# Refining a minibinder against PatD

The target is the heterocyst frequency control protein PatD from Oscillatoriales, or possibly one domain of it. Every structure and binding outcome described here is computed rather than measured.

Target sequence: MLPEIHRQHYQRLYELLERLRQIALPETIPDRATLSKALPEVWQFFQEKILSLPADELDRQTASRVQSYQIEMHKQLKLLDTDVMFLQASRQPATIQQRQAQLGDRIKTLMGYCEAVLGSEE

Starting design: GKLLLVETNELKEDDFHAFLHAAVDEDGKLQANVSFATRDGNKLTFSEIKIVIESDSDDEEDIEKDLIKLLEFLKEIRKEELEKYKKKKQ

This is the structural model for those sequences.
Amino acid sequence: MLPEIHRQHYQRLYELLERLRQIALPETIPDRATLSKALPEVWQFFQEKILSLPADELDRQTASRVQSYQIEMHKQLKLLDTDVMFLQASRQPATIQQRQAQLGDRIKTLMGYCEAVLGSEE
Amino acid sequence: GKLLLVETNELKEDDFHAFLHAAVDEDGKLQANVSFATRDGNKLTFSEIKIVIESDSDDEEDIEKDLIKLLEFLKEIRKEELEKYKKKKQ
């Protein structure tokens, strides 16, 4: 069972990721300034509020499972940096759409990790 | 247009994890990161090294060669960190 503070922070990360997804999926050209600000805010929250969560109150199995998701989230956030960079460098509509789909898929993967951590209580 | 490349490599050994990431950004700079995650019971520790280098050339072939050299340098750093982990585990 996750303590309430863990639940609150993973739920907040999920919300930040959903907002990032909405910013990144405009029908035409992405809002570059808003996107460039939003991704660092997700990183800051992850580092300050997710990786800092006290794990000593978790049982061993839960801690190990959560650690695995945190490692995967960290990796996916690094790849998300590149997805955003490539999207922002894209000029052709077909390339923009393809890069938006890839970026969207990665954000959905990260949101899925949040759901998996939160769903361990069901 | 600008060359956009990304290369990744992952190593998982026991409680030691390393993720190598190198890319050419839109300004033509080579950006590389190697991140380490180490598990010790319920404690998870992250560390990372970030490197930014400007390529001396606009030629795609030269930029690719520089990216490969950078990845090899990151693998040496990873090798050193893995060796430190193994010695502490002894």
């Amino acid at each position: 069972m996750l303590p309430e503070i863990h639940r609150q922070h993973y739920q907040r990360l999920y919300e930040l990721l959903e907002r990032l997804r909405q910013i990144a999926l405009p029908e035409t050209i992405p809002d570059r300034a808003t996107l460039s600000k939003a991704l660092p805010e997700v990183w800051q929250f992850f580092q300050e509020k997710i990786l800092s969560l006290p794990a000593d109150e978790l049982d061993r199995q839960t801690a190990s499972r959560v650690q695995s998701y945190q490692i995967e989230m960290h990796k996916q956030l690094k790849l998300l940096d590149t997805d955003v960079m490539f999207l922002q460098a894209s000029r052709q509509p077909a390339t923009i759409q393809q890069r938006q789909a890839q970026l969207g898929d990665r954000i959905k993967t990260l949101m899925g990790y949040c759901e998996a951590v939160l769903g361990s209580e069901e | 247009g600008k060359l956009l490349l990304v290369e990744t490599n992952e190593l998982k050994e026991d409680d030691f994890h390393a993720f190598l990431h190198a890319a050419v950004d839109e300004d033509g700079k080579l950006q590389a990161n190697v991140s380490f995650a180490t598990r010790d019971g319920n404690k998870l520790t992250f560390s990372e090294i970030k490197i930014v280098i400007e390529s001396d050339s606009d030629d795609e072939e030269d930029i690719e060669k520089d990216l490969i050299k950078l990845l090899e340098f990151l693998k040496e750093i990873r090798k050193e960190e893995l060796e430190k982990y193994k010695k502490k585990k002894q």

The 90-residue minibinder lays a four-stranded sheet across a mostly helical site. Binder H17, A37, L44 and F46 surround target I71, while binder F19 rests on target K75 and L79. Binder E10, K12 and E48 form salt bridges with target K75, E72 and K78, respectively. At one end, binder R39 and N42 hydrogen bond to the target; at the other, binder L4 and V6 lie against target F86.

Each trial alters the working design, meaning the best one so far.

## Trial 1: L5G

By the model's reckoning, the L5G variant is a weaker binder than the starting design, so it is set aside. This loop position only grazes target F86, before and after. Farther off, binder N42 loses its contacts with target L58 and A63. Glycine may loosen the loop, but the local contacts do not explain the decline.

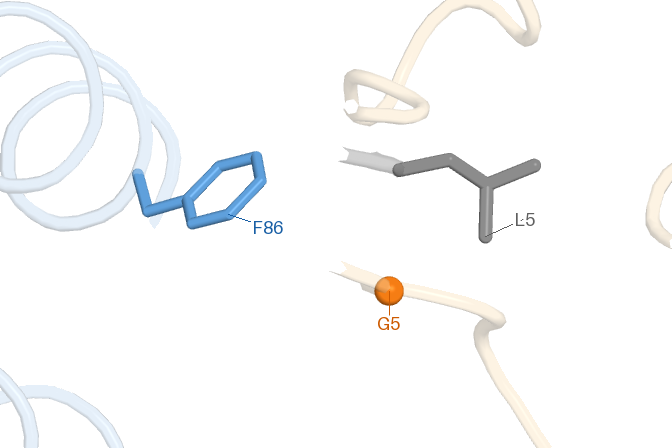
L5G beside target F86, with the old side chain in gray, the new in orange and target residues in blue. Dashes in these pictures mark polar contacts in a single prediction; the description keeps to bonds found in a majority of the models.

## Trial 2: E10R + L44Y

Should E10R + L44Y be made, recognition of the target is predicted to deteriorate sharply. The variant has no reliable docked position and is dropped. On strand 1, arginine replaces the acid paired with target K75 and could repel that lysine. On strand 4, tyrosine may be too bulky for leucine's place against target Q67 and I71. Either could be responsible.

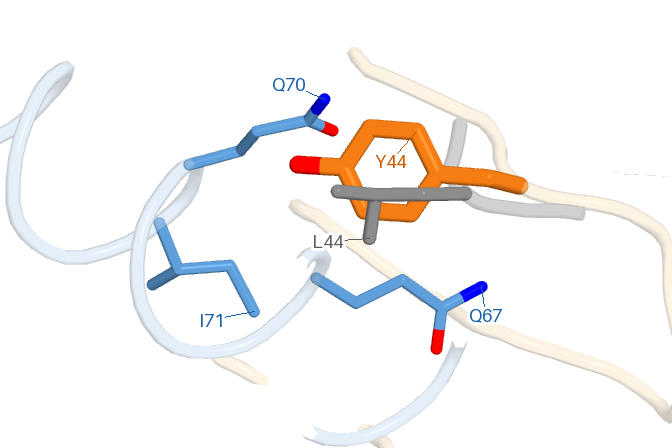
L44Y near target Q67, Q70 and I71, with the variant laid onto the earlier design's pose.

## Trial 3: N33E

If N33E is made, the binder is expected to bind the target better. The asparagine on strand 3 hardly reaches target K78, whereas the longer, negatively charged glutamate lies against it and forms a salt bridge. That pairing apparently outweighs the contacts binder V6 and H21 lose with target T82. N33E enters the working design.

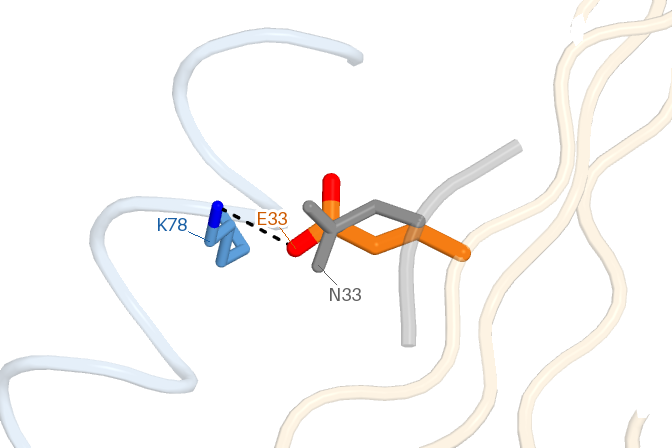
N33E next to target K78.

## Trial 4: R78A + E80K + E83K

The R78A + E80K + E83K variant shows essentially unchanged predicted binding. These positions lie on the binder's helix and make no lasting contact with the target in either form, which probably explains why even reversed charges matter little. The working design stays as it is.

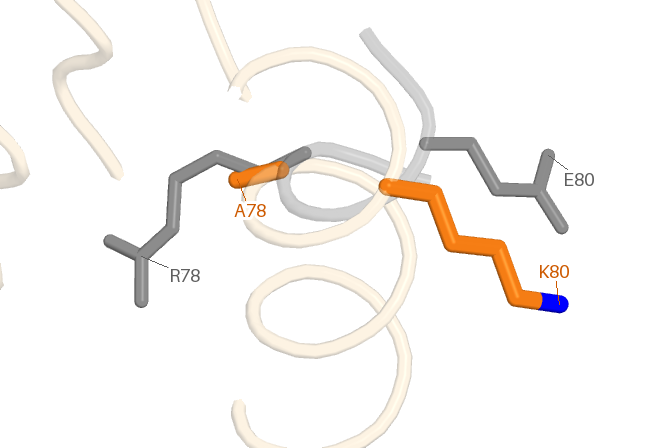
Binder changes R78A and E80K, with no target residue close enough to draw.

## Trial 5: F19L

The change F19L is made, and the computed outcome is a steep decline in binding. On strand 2, leucine still touches target K75 and L79, as phenylalanine does, while binder N42 loses a hydrogen bond to target A55. The broad ring plausibly covers the lysine's hydrocarbon stem and the neighboring leucine more fully. F19 stays.

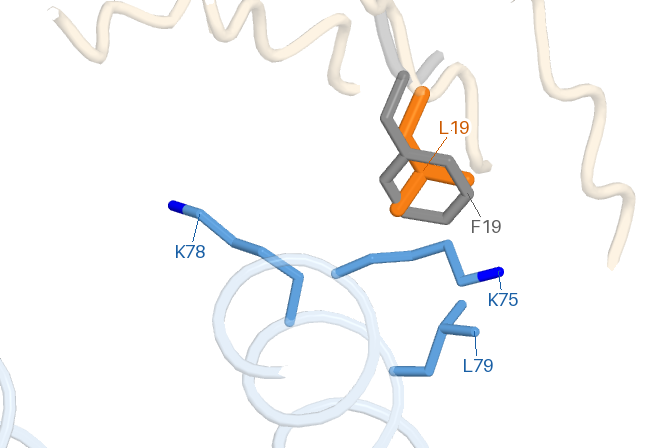
F19L among target K75, K78 and L79.

## Trial 6: L5W + E26W + G41E

When L5W + E26W + G41E is applied, modelled binding weakens. The larger loop residues find no new partners: binder position 5 still skims target F86, 26 still rests on target A89, and 41 still brushes target Q67. Binder N42 again loses its bond to target A55. No single change can be blamed, and none is kept.

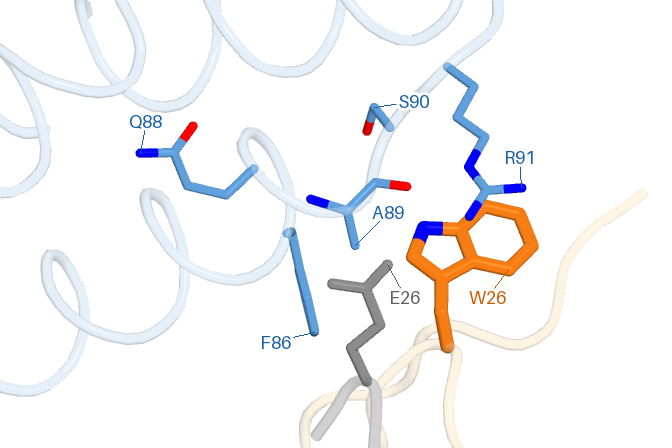
E26W near target F86, Q88, A89, S90 and R91.

## Trial 7: V6D + H21N + E48D

The model rates V6D + H21N + E48D a weaker binder than the working design. Binder N21 hydrogen bonds to target T82 and the backbone of target K78, and D48 preserves the salt bridge to that lysine. However, aspartate at loop position 6 gives up valine's nonpolar contact with target F86. The new hydrogen bonds may not repay that loss, and the set is discarded.

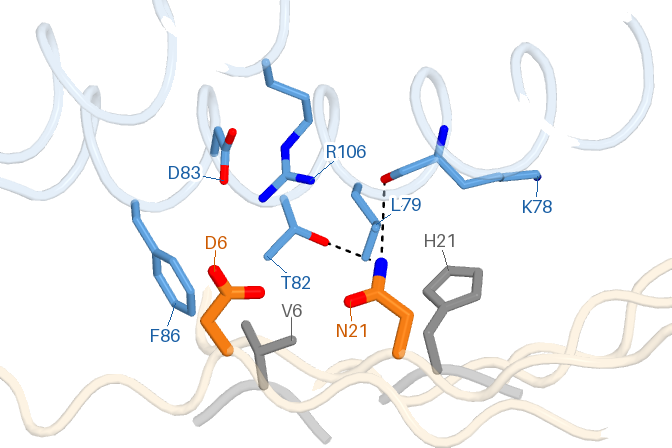
H21N and V6D near target K78, L79, T82 and F86.

## Trial 8: E10T + F46M

With E10T + F46M, recognition of the target is expected to fall off badly. Threonine cannot form the salt bridge to target K75, and binder K12 loses its bridge to target E72. On strand 4, methionine keeps phenylalanine's contacts with target L51 and H74 but misses I71. Both charge pairing and nonpolar coverage suffer, so their shares are unclear. Neither change is kept.

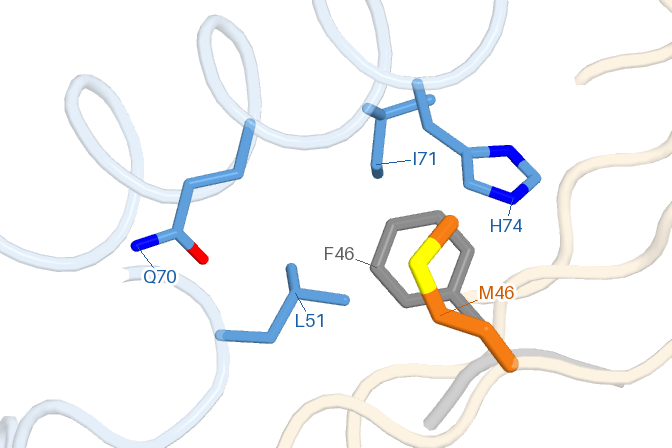
F46M beside target L51, Q70, I71 and H74.

## Trial 9: F46H

If F46H is made, the binder is predicted to bind much worse. Histidine hydrogen bonds to target H74 but leaves target L51 and I71, and binder R39 loses its bond to target S68. This single change suggests that a smaller, polar ring cannot replace phenylalanine on these greasy side chains. F46 stays.

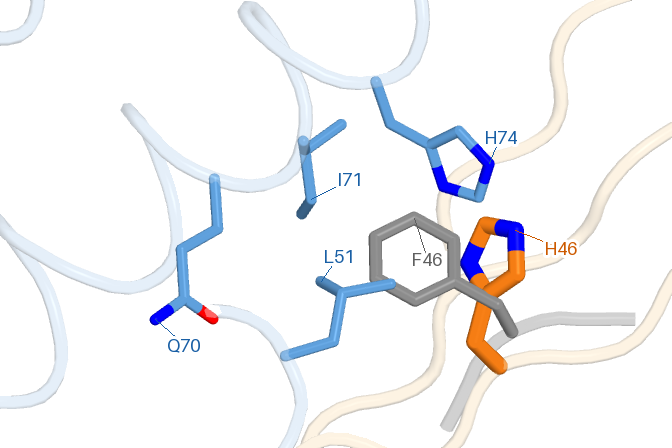
F46H beside target L51, Q70, I71 and H74.

## Trial 10: L5R + H21M + A23Y

The L5R + H21M + A23Y variant shows improved predicted binding. On strand 2, flexible, nonpolar M21 reaches target L79 as well as histidine's partner, target K78. Binder Y23 trades alanine's contact with target F86 for target T82 and M85, and binder E26 now meets M85 too. Binder R5 remains marginal to target F86. Fuller coverage of this helix is the likely benefit, though no change is tested alone. All three are carried forward.

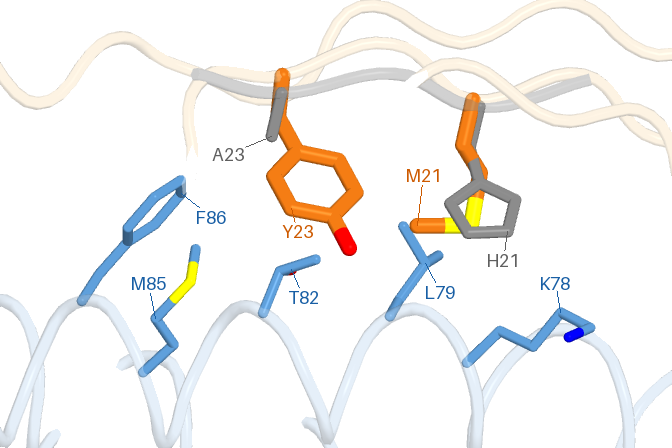
A23Y and H21M along target K78, L79, T82, M85 and F86.

## Trial 11: E10D + E26A + N42D

E10D + E26A + N42D is introduced, and computed binding stays about level. Binder D10 retains the salt bridge to target K75, and A26 still touches target M85. In the loop, D42 loses asparagine's hydrogen bond to target A55 but stays against that residue and keeps its backbone bond to target Q67. The A55 bond therefore looks dispensable. The working design is unchanged.

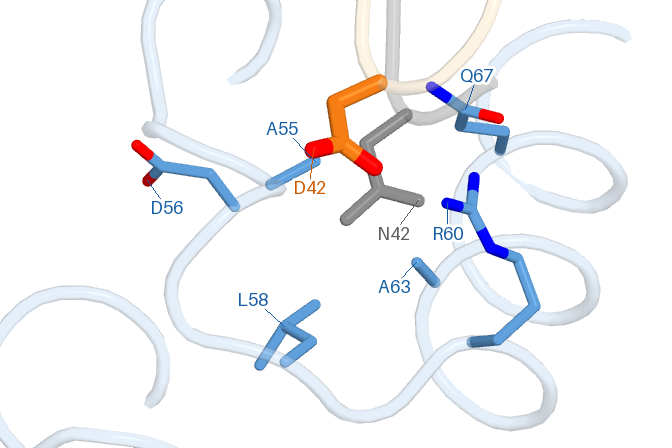
N42D near target A55, D56, L58, A63 and Q67.

## Trial 12: A32G + S35T

When A32G + S35T is applied, binding is expected to strengthen. Both sit on strand 3, where position 32 has no lasting target contact either way. Serine at 35 only brushes target H74 and K78, whereas threonine settles against H74, perhaps through its extra methyl group. Binder G41 also gains a backbone hydrogen bond to target Q67. The pair joins the working design, with the credit undivided.

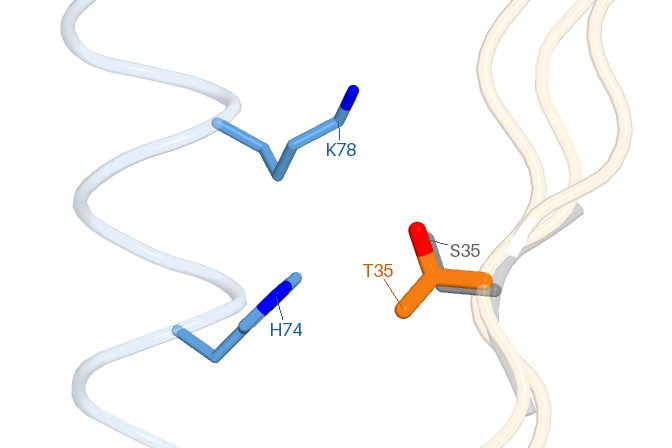
S35T beside target H74 and K78.

## Trial 13: L4F + R5M + E33Q

By the model's estimate, L4F + R5M + E33Q binds less well than the working design. Binder F4 adds target A89 to its contact with F86 but loses a backbone hydrogen bond to target R99, while M5 stays peripheral. Neutral Q33 gives up the salt bridge to target K78, a plausible cost given trial 3. The changes are not adopted.

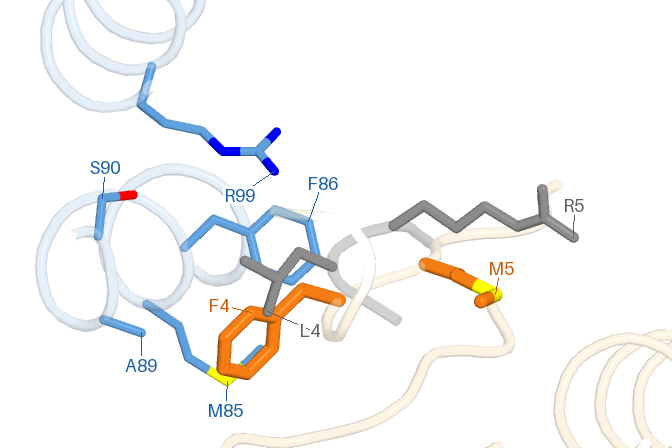
L4F and R5M near target M85, F86, A89 and R99.

## Trial 14: F19A + R39Q + L44H

Should F19A + R39Q + L44H be made, predicted recognition deteriorates severely. The binder docks differently, and none of the new residues holds the target. Gone are the ring on target K75 and L79, the arginine's hydrogen bonds to target S64 and S68, and the leucine on target Q67 and I71. Removing these together probably unseats the sheet. The variant is dropped.

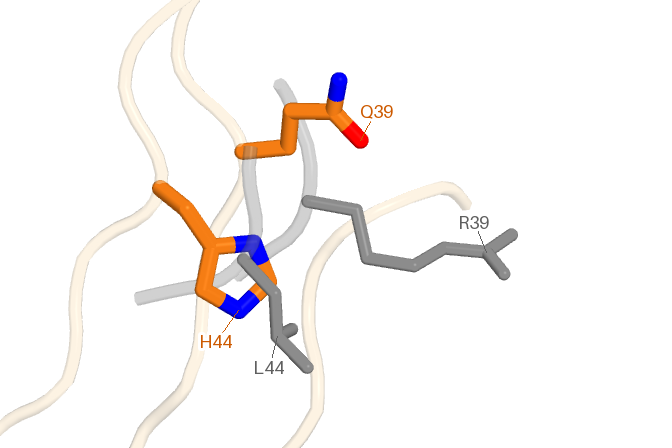
R39Q and L44H, with the old binder laid onto the new pose and no target residue close enough to draw.

## Trial 15: E10Q + L44E

With E10Q + L44E, the binder is expected to bind far worse, and the model cannot place it with confidence. Glutamine removes the charge facing target K75, while glutamate would put a charge against nonpolar target I71. As in trial 2, the two effects cannot be separated. Both original residues stay.

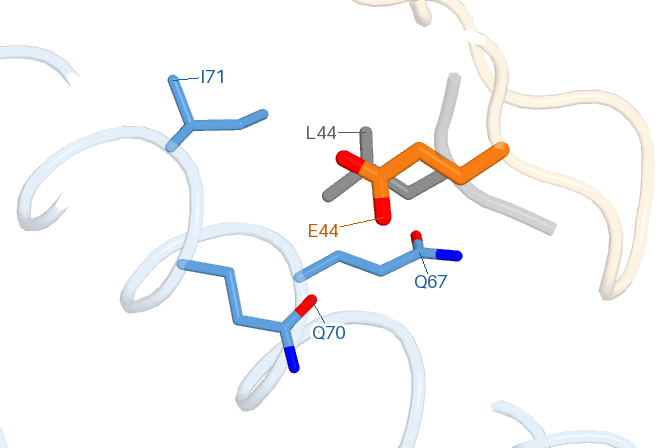
L44E near target Q67, Q70 and I71, with the variant laid onto the earlier design's pose.

## Trial 16: H17M + R39Y + L44T

The H17M + R39Y + L44T variant shows reduced binding in the model. Binder M17 keeps histidine's contact with target I71, but the shorter T44 scarcely reaches it. Binder Y39 leans on target A55 and Q67 without arginine's hydrogen bonds to target S64 and S68, and the K12 bridge to target E72 disappears. New backbone contacts at binder N42 seem not to compensate, and the set is left behind.

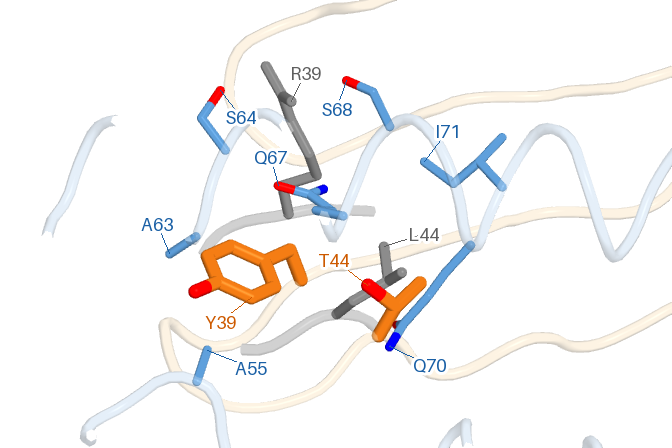
R39Y and L44T near target A55, S64, Q67, S68 and I71.

## Trial 17: L4E + V6L + F19Y

L4E + V6L + F19Y is made, and the predicted result is a decline in binding. Binder E4 gains a salt bridge to target R99, and L6 rests on target F86. Binder Y19 hydrogen bonds to target H74 and the K75 backbone but leaves L79, while binder G41 and N42 lose contacts. The added hydroxyl may pull the ring from its nonpolar seat, although this is not isolated. None of the changes is kept.

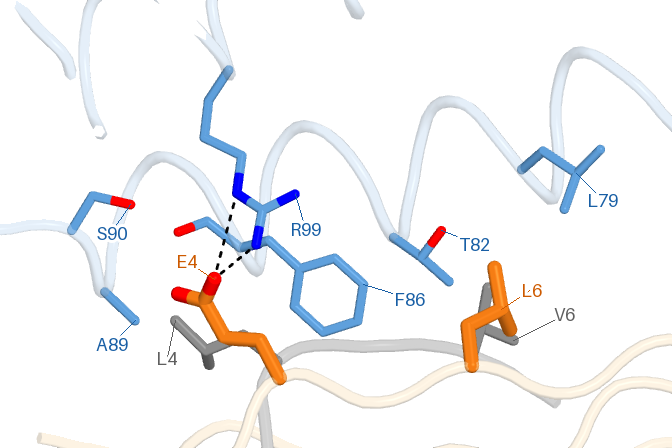
L4E and V6L near target L79, T82, F86 and R99.

## Trial 18: L4R

When L4R is applied, modelled binding remains about the same. Arginine still lies on target F86, probably through its hydrocarbon stem, and rests against target R99 without the earlier backbone hydrogen bond. Binder V6 moves onto target T82 and F86. This loop position seems tolerant, and L4 stays.

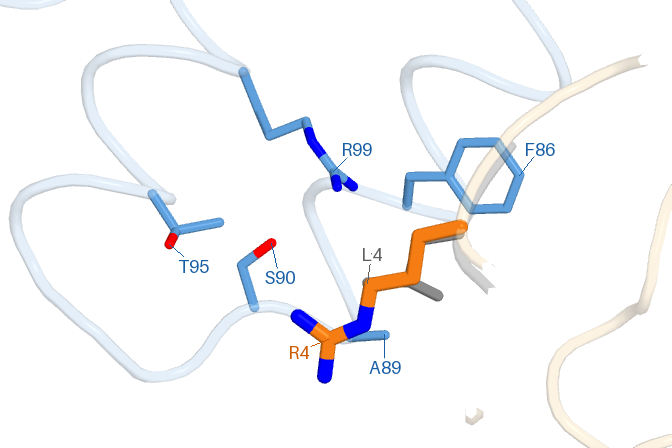
L4R near target F86, A89 and R99.

## The final design

The best design comes from trial 12 and carries L5R + H21M + A23Y + A32G + N33E + S35T. It has a confidently modelled interface and is predicted to bind far better than the starting design.

Final sequence: GKLLRVETNELKEDDFHAFLMAYVDEDGKLQGEVTFATRDGNKLTFSEIKIVIESDSDDEEDIEKDLIKLLEFLKEIRKEELEKYKKKKQ

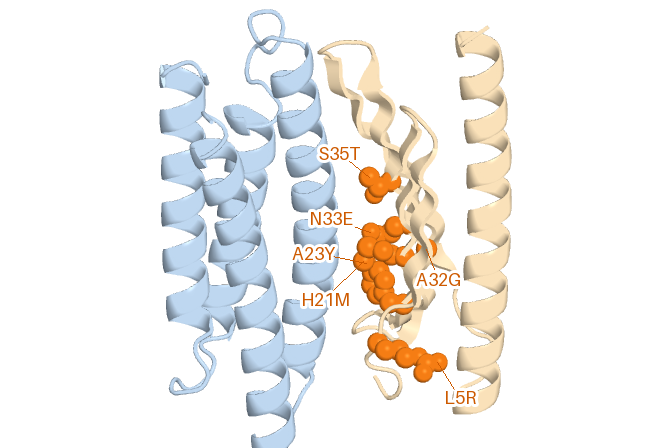
The final complex, with the target in pale blue, the binder in pale orange and side chains that differ from the start as orange spheres.

## What PatD wants from a binder

The predictions favor phenylalanine at binder position 19, over target K75 and L79, and at 46, over target L51, I71 and H74. They also favor an acid at binder position 33, facing target K78. Single changes support each of these preferences.

Combined changes point to leucine at binder 44 against target I71, glutamate or aspartate at 10 facing target K75, and arginine at 39 for target S64 and S68. They also favor methionine at 21 and tyrosine at 23 along target K78 to M85, and threonine at 35, introduced with G32, against target H74.

The predictions argue against shrinking either phenylalanine, removing the acids that face the target's lysines, or putting glycine at binder position 5. Above all, they discourage trading nonpolar coverage for new hydrogen bonds.